The target is a GGDEF domain-containing protein from Bacillaceae.

Target sequence: YATPVYDQEGLIAIQGVLRDISEKVELQQRLEYKVTHDALTNVYNRGFFESQLDYFNWKRDVPVAVLICDVDELKLVNDHFGHRVGDSLIRETAKLLNSTVIENGIVARIGGDEFAVIFINTELLHIEKYLTDLRKEIDLFNSVSRPYRVKISVGYAYSPSSLGKMDALFVEADKKMYEEKIGKRKLVEL

Starting nanobody, numbered sequentially like the target: EVQLVESGGGLVQPGGSLRLSCAASGFTSSGFVMAWFRQAPGKEREGVSGINLLTGSTYYADSVKGRFTISSDNAKNTVYLQMNSLRPEDTAVYYCARGLPSHHKWGDAEYYNYWGKGTLVTVSS

In silico complex, binder last:
């Protein structure tokens, strides 16, 4: 309602300020999303993952687990079918990880073919159930004919207390993931 | 304020030695792998050597194994790269980096959030 009286001009000015604030809030939310999320997969990015490791290491003590996941044979898929198909493999792996995660899980892509999950305020049995469900969902995904299969190597570590433990949890999870990866290479060669 | 400052670069003859130092300061975040990367003109940046400050594990590119040794002095927050038997192909700008790679990704620059400005190493007759 624009009119020539100063009160109505004041109302227009007030309305303009409210609209301007709303646009700024929306832009800030979009920028925050881009800073914290991986562009290919829309899960959290490496920077956000590292900030959460720091937070639970120094600021908040909870039962916690760290899980590291590596996408097997991504280079072979890229070489055979091109990077667009390899990107599809990465996207689908992220969807499977994220669709299976319980409410307190933080799923992140930490490298080209690596993902991590932080489970907060959790118990060891919840992690084992997550992995069981994830492998079922992977099997179901792989039951459909595609240029690639989703194959992952996984390791995790749990602590009932997060303060001062997050770096050691990451190292243990990484070690276990790599042991699984190497074990698969031995089986394939046989 | 987070800083990585490299030193020890210079001109050396083939077969010679140099010791690079990387002094770290202002770190309050996770990131316990420190690594040396190098970039020769016209080439991509490549991992040279790394050390996990938590476990003491060390990593080397195949091209430098047996010639280069990485070490740390935690009291000084400093990492060293001893470079022996230098070759002309070792000529590059050497960068110190700090991050949180998985161990088989230690040479992947994507995993490193903090970088020094680099120090030039020239191996020439």
């Amino acid at each position: 309602y624009a009119t020539p009286v100063y009160d109505q001009e004041g109302l227009i000015a007030i309305q303009g300020v409210l609209r301007d604030i709303s646009e700024k809030v929306e832009l800030q939310q979009r920028l925050e999303y881009k800073v914290t999320h991986d562009a290919l997969t829309n899960v959290y990015n490496r920077g956000f993952f590292e900030s959460q490791l720091d937070y639970f290491n120094w600021k908040r003590d909870v039962p916690v687990a760290v899980l590291i996941c590596d996408v097997d044979e991504l280079k072979l898929v890229n070489d055979h079918f091109g990077h667009r198909v390899g990107d599809s493999l990465i996207r689908e792996t992220a969807k499977l990880l994220n669709s299976t995660v319980i409410e307190n899980g933080i799923v992140a892509r930490i490298g080209g073919d690596e993902f991590a999950v932080i489970f907060i305020n959790t118990e060891l049995l919840h992690i084992e159930k997550y992995l069981t469900d994830l492998r079922k969902e992977i099997d179901l995904f792989n039951s459909v004919s595609r240029p690639y299969r989703v194959k992952i190597s996984v390791g995790y570590a749990y602590s009932p207390s997060s303060l001062g433990k997050m770096d050691a949890l990451f190292v243990e999870a990484d070690k276990k993931m790599y042991e699984e990866k190497i074990g698969k290479r031995k089986l394939v060669e046989l | 304020e987070v800083q990585l400052v490299e030193s020890g670069g210079g001109l050396v003859q083939p077969g010679g030695s140099l010791r690079l130092s990387c002094a770290a300061s202002g770190f309050t975040s996770s990131g316990f792998v420190m690594a040396w990367f190098r970039q020769a003109p016209g080439k991509e940046r490549e991992g040279v050597s790394g050390i996990n400050l938590l476990t003491g594990s060390t990593y080397y590119a195949d091209s430098v194994k047996g010639r280069f040794t990485i070490s740390s002095d935690n009291a000084k927050n400093t990492v060293y790269l001893q470079m022996n038997s230098l070759r002309p192909e070792d000529t590059a700008v050497y960068y110190c980096a700090r991050g949180l790679p998985s161990h088989h990704k230690w040479g992947d620059a994507e995993y490193y959030n903090y970088w020094g400005k680099g120090t030039l190493v020239t191996v020439s007759s």

All structures and outcomes described here are computed predictions, and none has been checked by experiment.

## Variant 1: Leu54 to His

Mutating Leu54 to His in the binder's CDR2 is strongly disfavored by the calculation. The leucine rests against Asp167 and Val171 on a target helix, whereas with histidine no reliable complex is predicted. A polar ring is probably a poor partner for the nonpolar valine. The starting sequence remains the working design.

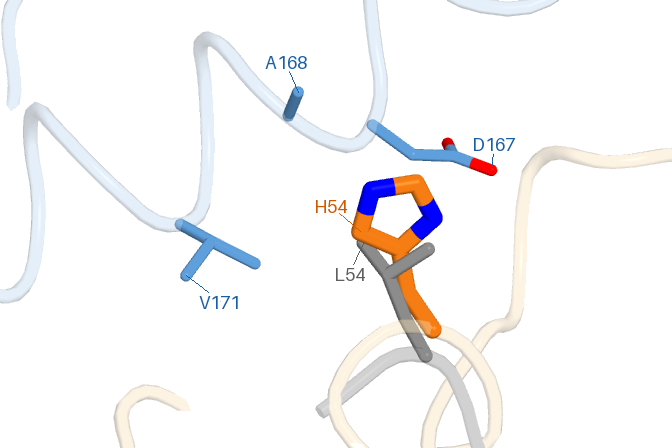
Leu54 to His, with the old side chain in gray, the new one in orange, and target residues Asp167, Ala168 and Val171 in blue. In every panel, a dashed line is a polar contact in that particular model; the text goes by what most predictions agree on, which may be fewer bonds.

## Variant 2: Ser102 to Val

The calculation disfavors Ser102 to Val, in CDR3. Serine donates a hydrogen bond to Glu114 on a target strand, while valine can only lie against the target's Glu114 and Asp174. Elsewhere, binder Phe32 gains contact with target Phe170, and binder His104 loses its hydrogen bond to target Asp70. Covering a carboxylate without offering it a donor may account for the penalty, and serine stays.

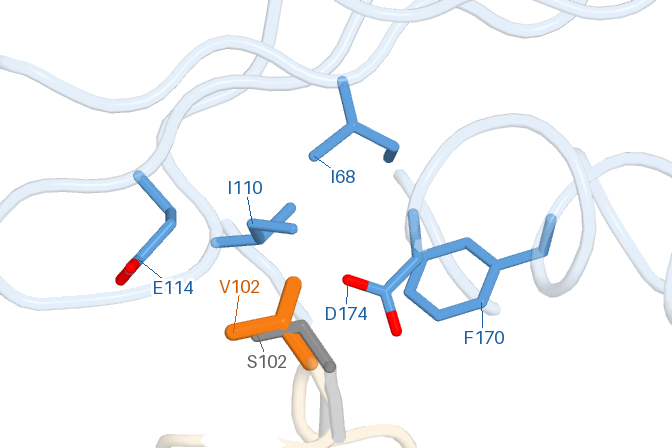
Ser102 to Val, near target residues Glu114, Phe170 and Asp174.

## Variant 3: Pro101 to Leu

Pro101 to Leu, also in CDR3, is heavily disfavored and is discarded. The proline only grazes target Phe170, yet the leucine variant cannot be placed on the target with confidence. So slight a contact does not explain the result, although proline's restricted backbone may help shape the loop.

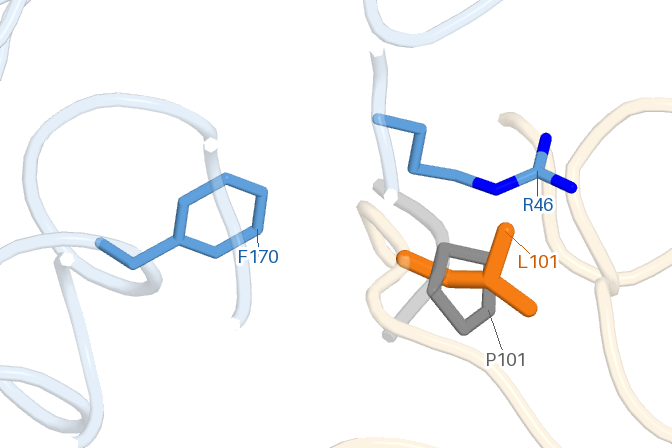
Pro101 to Leu, with target residues Arg46 and Phe170.

## Variant 4: Leu54 to Phe

The calculation is essentially indifferent to Leu54 to Phe in CDR2. The ring keeps leucine's contact with target Asp167 and touches target Ala168 in place of Val171. Set beside the histidine variant, this suggests that nonpolar character matters more here than exact shape. The working design keeps leucine.

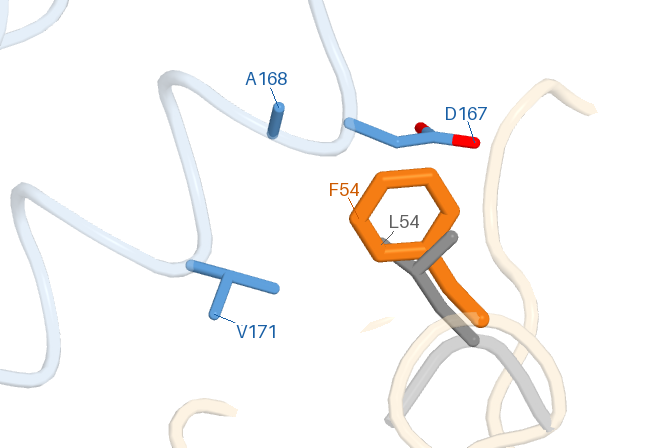
Leu54 to Phe, beside target residues Asp167, Ala168 and Val171.

## Variant 5: Leu54 to Ile and His103 to Pro

Together, Leu54 to Ile in CDR2 and His103 to Pro in CDR3 are strongly disfavored. No dependable complex emerges, and neither mutation is kept. His103 ordinarily lies against target Tyr178 and hydrogen-bonds to target Asp174 through both backbone and side chain. Proline, which lacks a backbone NH, is a plausible cause, but isoleucine's branching could also disturb the packing against target Asp167 and Val171.

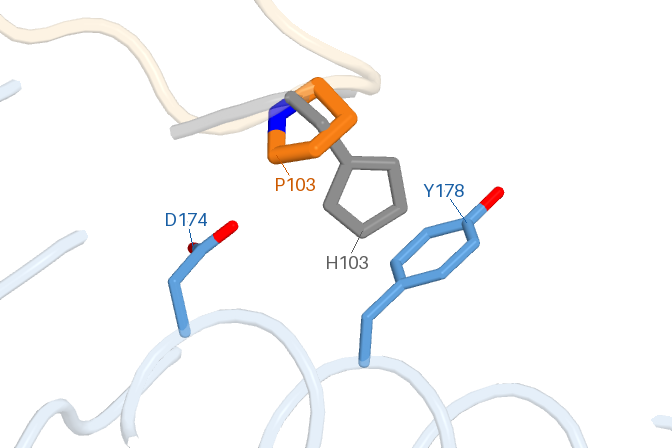
His103 to Pro, with target residues Asp174 and Tyr178.

## Variant 6: Tyr111 to Gly

Tyr111 to Gly in CDR3 is disfavored by a wide margin. The tyrosine covers Ile110 and Gly111 on a target strand and hydrogen-bonds to target Glu114. Glycine offers neither a ring nor a hydroxyl and loosens the backbone, which may be why the prediction finds no convincing binding arrangement. Tyrosine is retained.

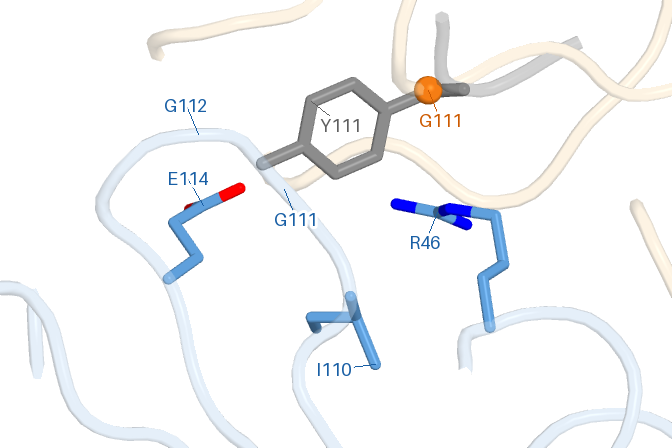
Tyr111 to Gly, near target residues Ile110, Gly111 and Glu114.

## Variant 7: Phe32 to Met

Changing Phe32 to Met in CDR1 is about neutral in the calculation. Phenylalanine leans on target Asp167, and methionine preserves that contact while also reaching target Val171. A flexible hydrophobic chain can apparently stand in for the ring, but the added contact brings no clear advantage, so Phe32 stays.

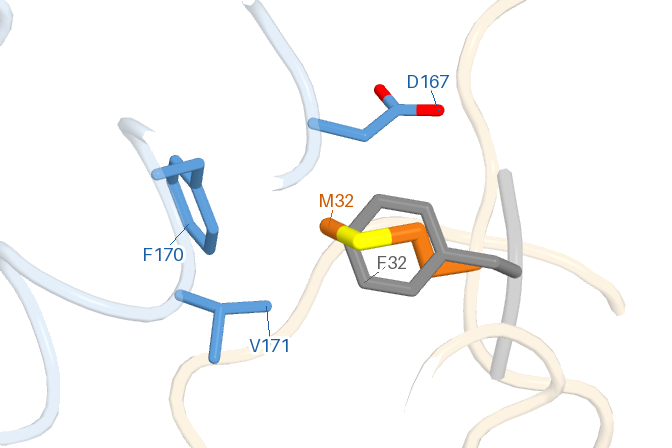
Phe32 to Met, with target residues Asp167, Phe170 and Val171.

## Variant 8: His104 to Arg and Ala109 to Pro

The CDR3 pair His104 to Arg and Ala109 to Pro is sharply disfavored and is set aside. In the working design, His104 hydrogen-bonds to target Asp70 and touches target Tyr178, while Ala109 has no consistent target contact. The variant has no trustworthy placement. Arginine may fit poorly despite the acidic surroundings, or proline may distort the loop; the effects cannot be separated.

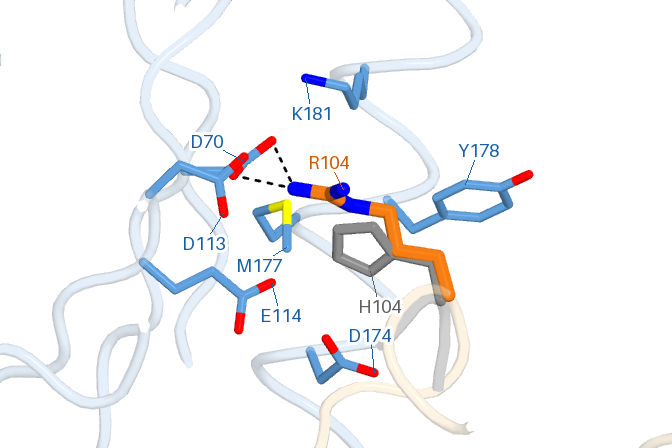
His104 to Arg, among target residues including Asp70, Glu114 and Tyr178.

## Variant 9: Ser29 to Leu and Tyr111 to His

Combining Ser29 to Leu in CDR1 with Tyr111 to His in CDR3 is strongly disfavored, and both are dropped. Ser29 only brushes target Asp54, whereas Tyr111 spans target Ile110, Gly111 and Glu114. Histidine may be too short to do the same, but the variant's binding geometry is uncertain and the leucine could also contribute.

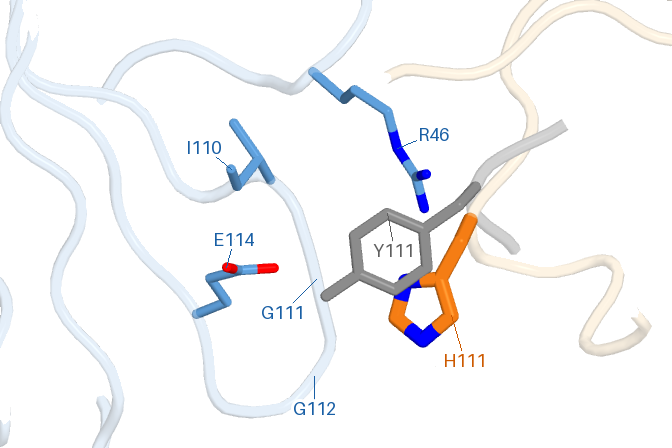
Tyr111 to His, near target residues Ile110, Gly111 and Glu114.

## Variant 10: Ser29 to Tyr and Lys105 to Glu

Ser29 to Tyr in CDR1 and Lys105 to Glu in CDR3 give a variant that the calculation heavily disfavors. It yields no well-defined complex, and the working design stands. Lys105 forms a salt bridge with target Asp113 and lies along target Glu114, so glutamate would be expected to turn attraction into repulsion. A bulky tyrosine near target Asp54 may carry its own cost.

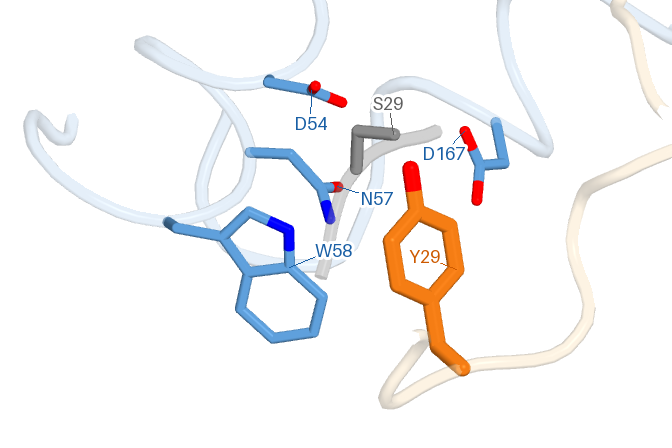
Ser29 to Tyr, laid onto the earlier design's pose, with target residues Asp54, Asn57, Trp58 and Asp167.

## Variant 11: Phe32 to Gly and Asn113 to Asp

Phe32 to Gly in CDR1, paired with Asn113 to Asp in CDR3, is also strongly disfavored. Glycine removes the ring that meets target Asp167, and aspartate puts a negative charge where asparagine hydrogen-bonds to target Glu50. Either change could explain why the binder finds no clear position on the target. Neither is carried forward.

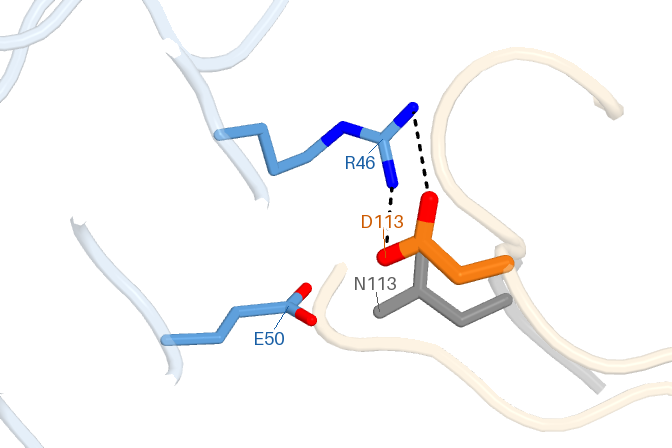
Asn113 to Asp, with target residues Arg46 and Glu50.

## Variant 12: Leu100 to Trp and Ser102 to Thr

Leu100 to Trp and Ser102 to Thr, both in CDR3, are together favored by the calculation. Leucine sits against target Glu50 and Phe170; tryptophan instead lies against target Glu50 and Leu53 and hydrogen-bonds to target Asp167, linking helices on the target surface. Threonine keeps serine's hydrogen bond to target Glu114 while packing against the target's Glu114, Phe170 and Asp174. Binder Phe32 also gains contact with target Phe170, and binder His104 shifts its hydrogen bond from target Asp70 to Glu114.

Threonine resembles the disfavored valine in shape but retains a hydroxyl, which suggests that bulk is acceptable here if the hydrogen bond survives. Neither mutation is tested alone, so the credit belongs to the pair, and both enter the working design.

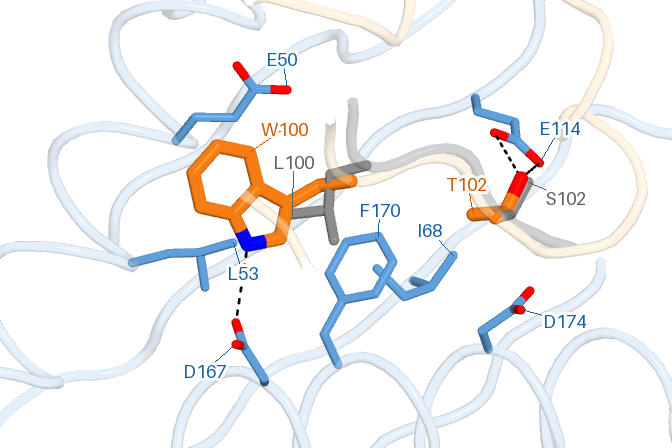
Leu100 to Trp and Ser102 to Thr, with target residues including Glu50, Leu53, Glu114, Asp167 and Phe170.

## Variant 13: His104 to Ser

With His104 to Ser in CDR3, the calculation favors the variant over the new working design. Histidine hydrogen-bonds to target Glu114 and rests on target Tyr178, while serine scarcely reaches that glutamate. The contacts do not explain the gain, though a smaller residue might relieve crowding in the loop. Ser104 is carried forward.

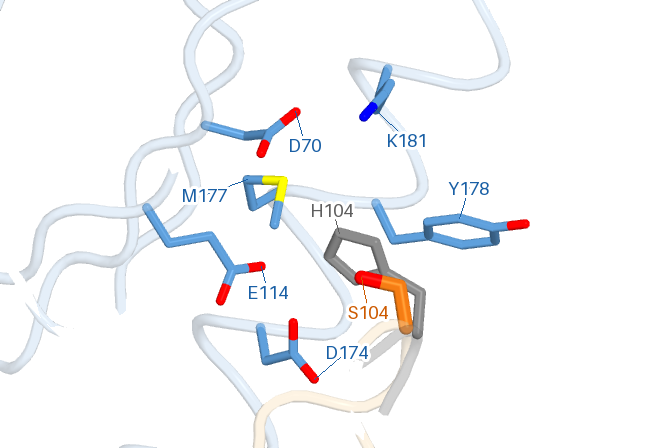
His104 to Ser, among target residues including Asp70, Glu114 and Tyr178.

## Variant 14: Tyr111 to Arg

Tyr111 to Arg in CDR3 is strongly disfavored. In the current working design, tyrosine lies against target Arg46, Ile110 and Gly111 and hydrogen-bonds to target Glu114. Arginine forms a salt bridge with that glutamate and a hydrogen bond to the backbone of target Ile110, but loses the packing. These polar contacts apparently cannot replace the ring, so tyrosine stays.

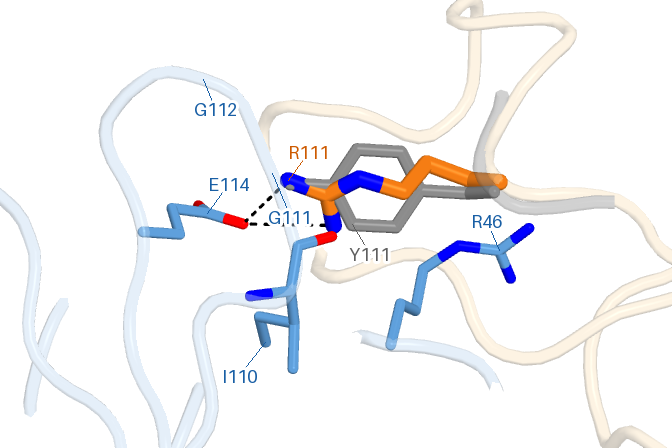
Tyr111 to Arg, near target residues Arg46, Ile110, Gly111 and Glu114.

## Variant 15: His103 to Arg and Tyr111 to Arg

The double CDR3 mutation His103 to Arg and Tyr111 to Arg is disfavored by a large margin. Arg103 keeps histidine's backbone hydrogen bond to target Asp174, adds a salt bridge to it, and lies along target Asp174, Lys175 and Tyr178. Binder Ser104 gains a hydrogen bond to target Glu114. Arg111 repeats its polar contacts from the previous variant but now presses against target Arg46, bringing like charges together. Since Tyr111 to Arg is strongly disfavored alone, it may suffice to explain the result, leaving the effect of Arg103 unresolved. Neither is kept.

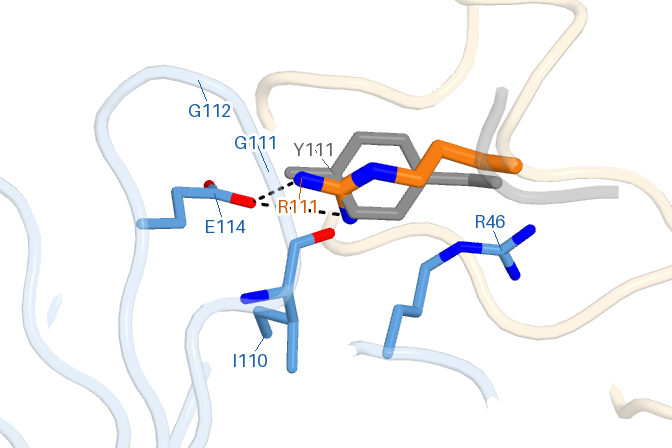
Tyr111 to Arg in the double variant, with target residues Arg46, Ile110 and Glu114.

## The resulting design

The best design overall carries Leu100 to Trp, Ser102 to Thr and His104 to Ser. The calculation strongly favors it over the starting nanobody, although its interface is predicted with only moderate confidence.

Final sequence: EVQLVESGGGLVQPGGSLRLSCAASGFTSSGFVMAWFRQAPGKEREGVSGINLLTGSTYYADSVKGRFTISSDNAKNTVYLQMNSLRPEDTAVYYCARGWPTHSKWGDAEYYNYWGKGTLVTVSS

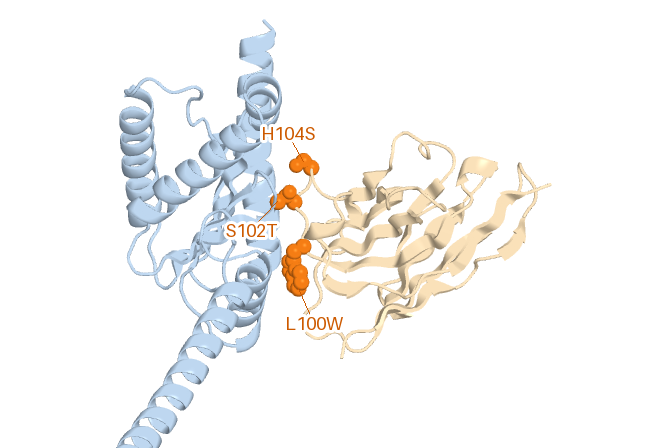
The whole final complex, with the target in pale blue, the binder in pale orange, and side chains that differ from the start as orange spheres.

Against this largely acidic site, the predictions favor a CDR3 that combines packing with hydrogen-bond donors. Trp100 and Thr102 do so as a pair, bonding to target Asp167 and Glu114 respectively. Tyr111 supplies a ring for target Arg46, Ile110 and Gly111 and a hydroxyl for target Glu114, while at binder position 104 a small serine is preferred to histidine. At binder positions 32 and 54, sizeable nonpolar side chains suit the target helix around Asp167, with some freedom of shape.

Less certainly, because they are mutated only in pairs, the predictions support keeping the binder's backbone NH at 103 for target Asp174, its positive charge at 105 for target Asp113, and its neutral amide at 113 for target Arg46 and Glu50. They argue against histidine at binder position 54, leucine in place of Pro101, loss of the hydroxyl at 102, and giving up Tyr111, even in exchange for a salt bridge.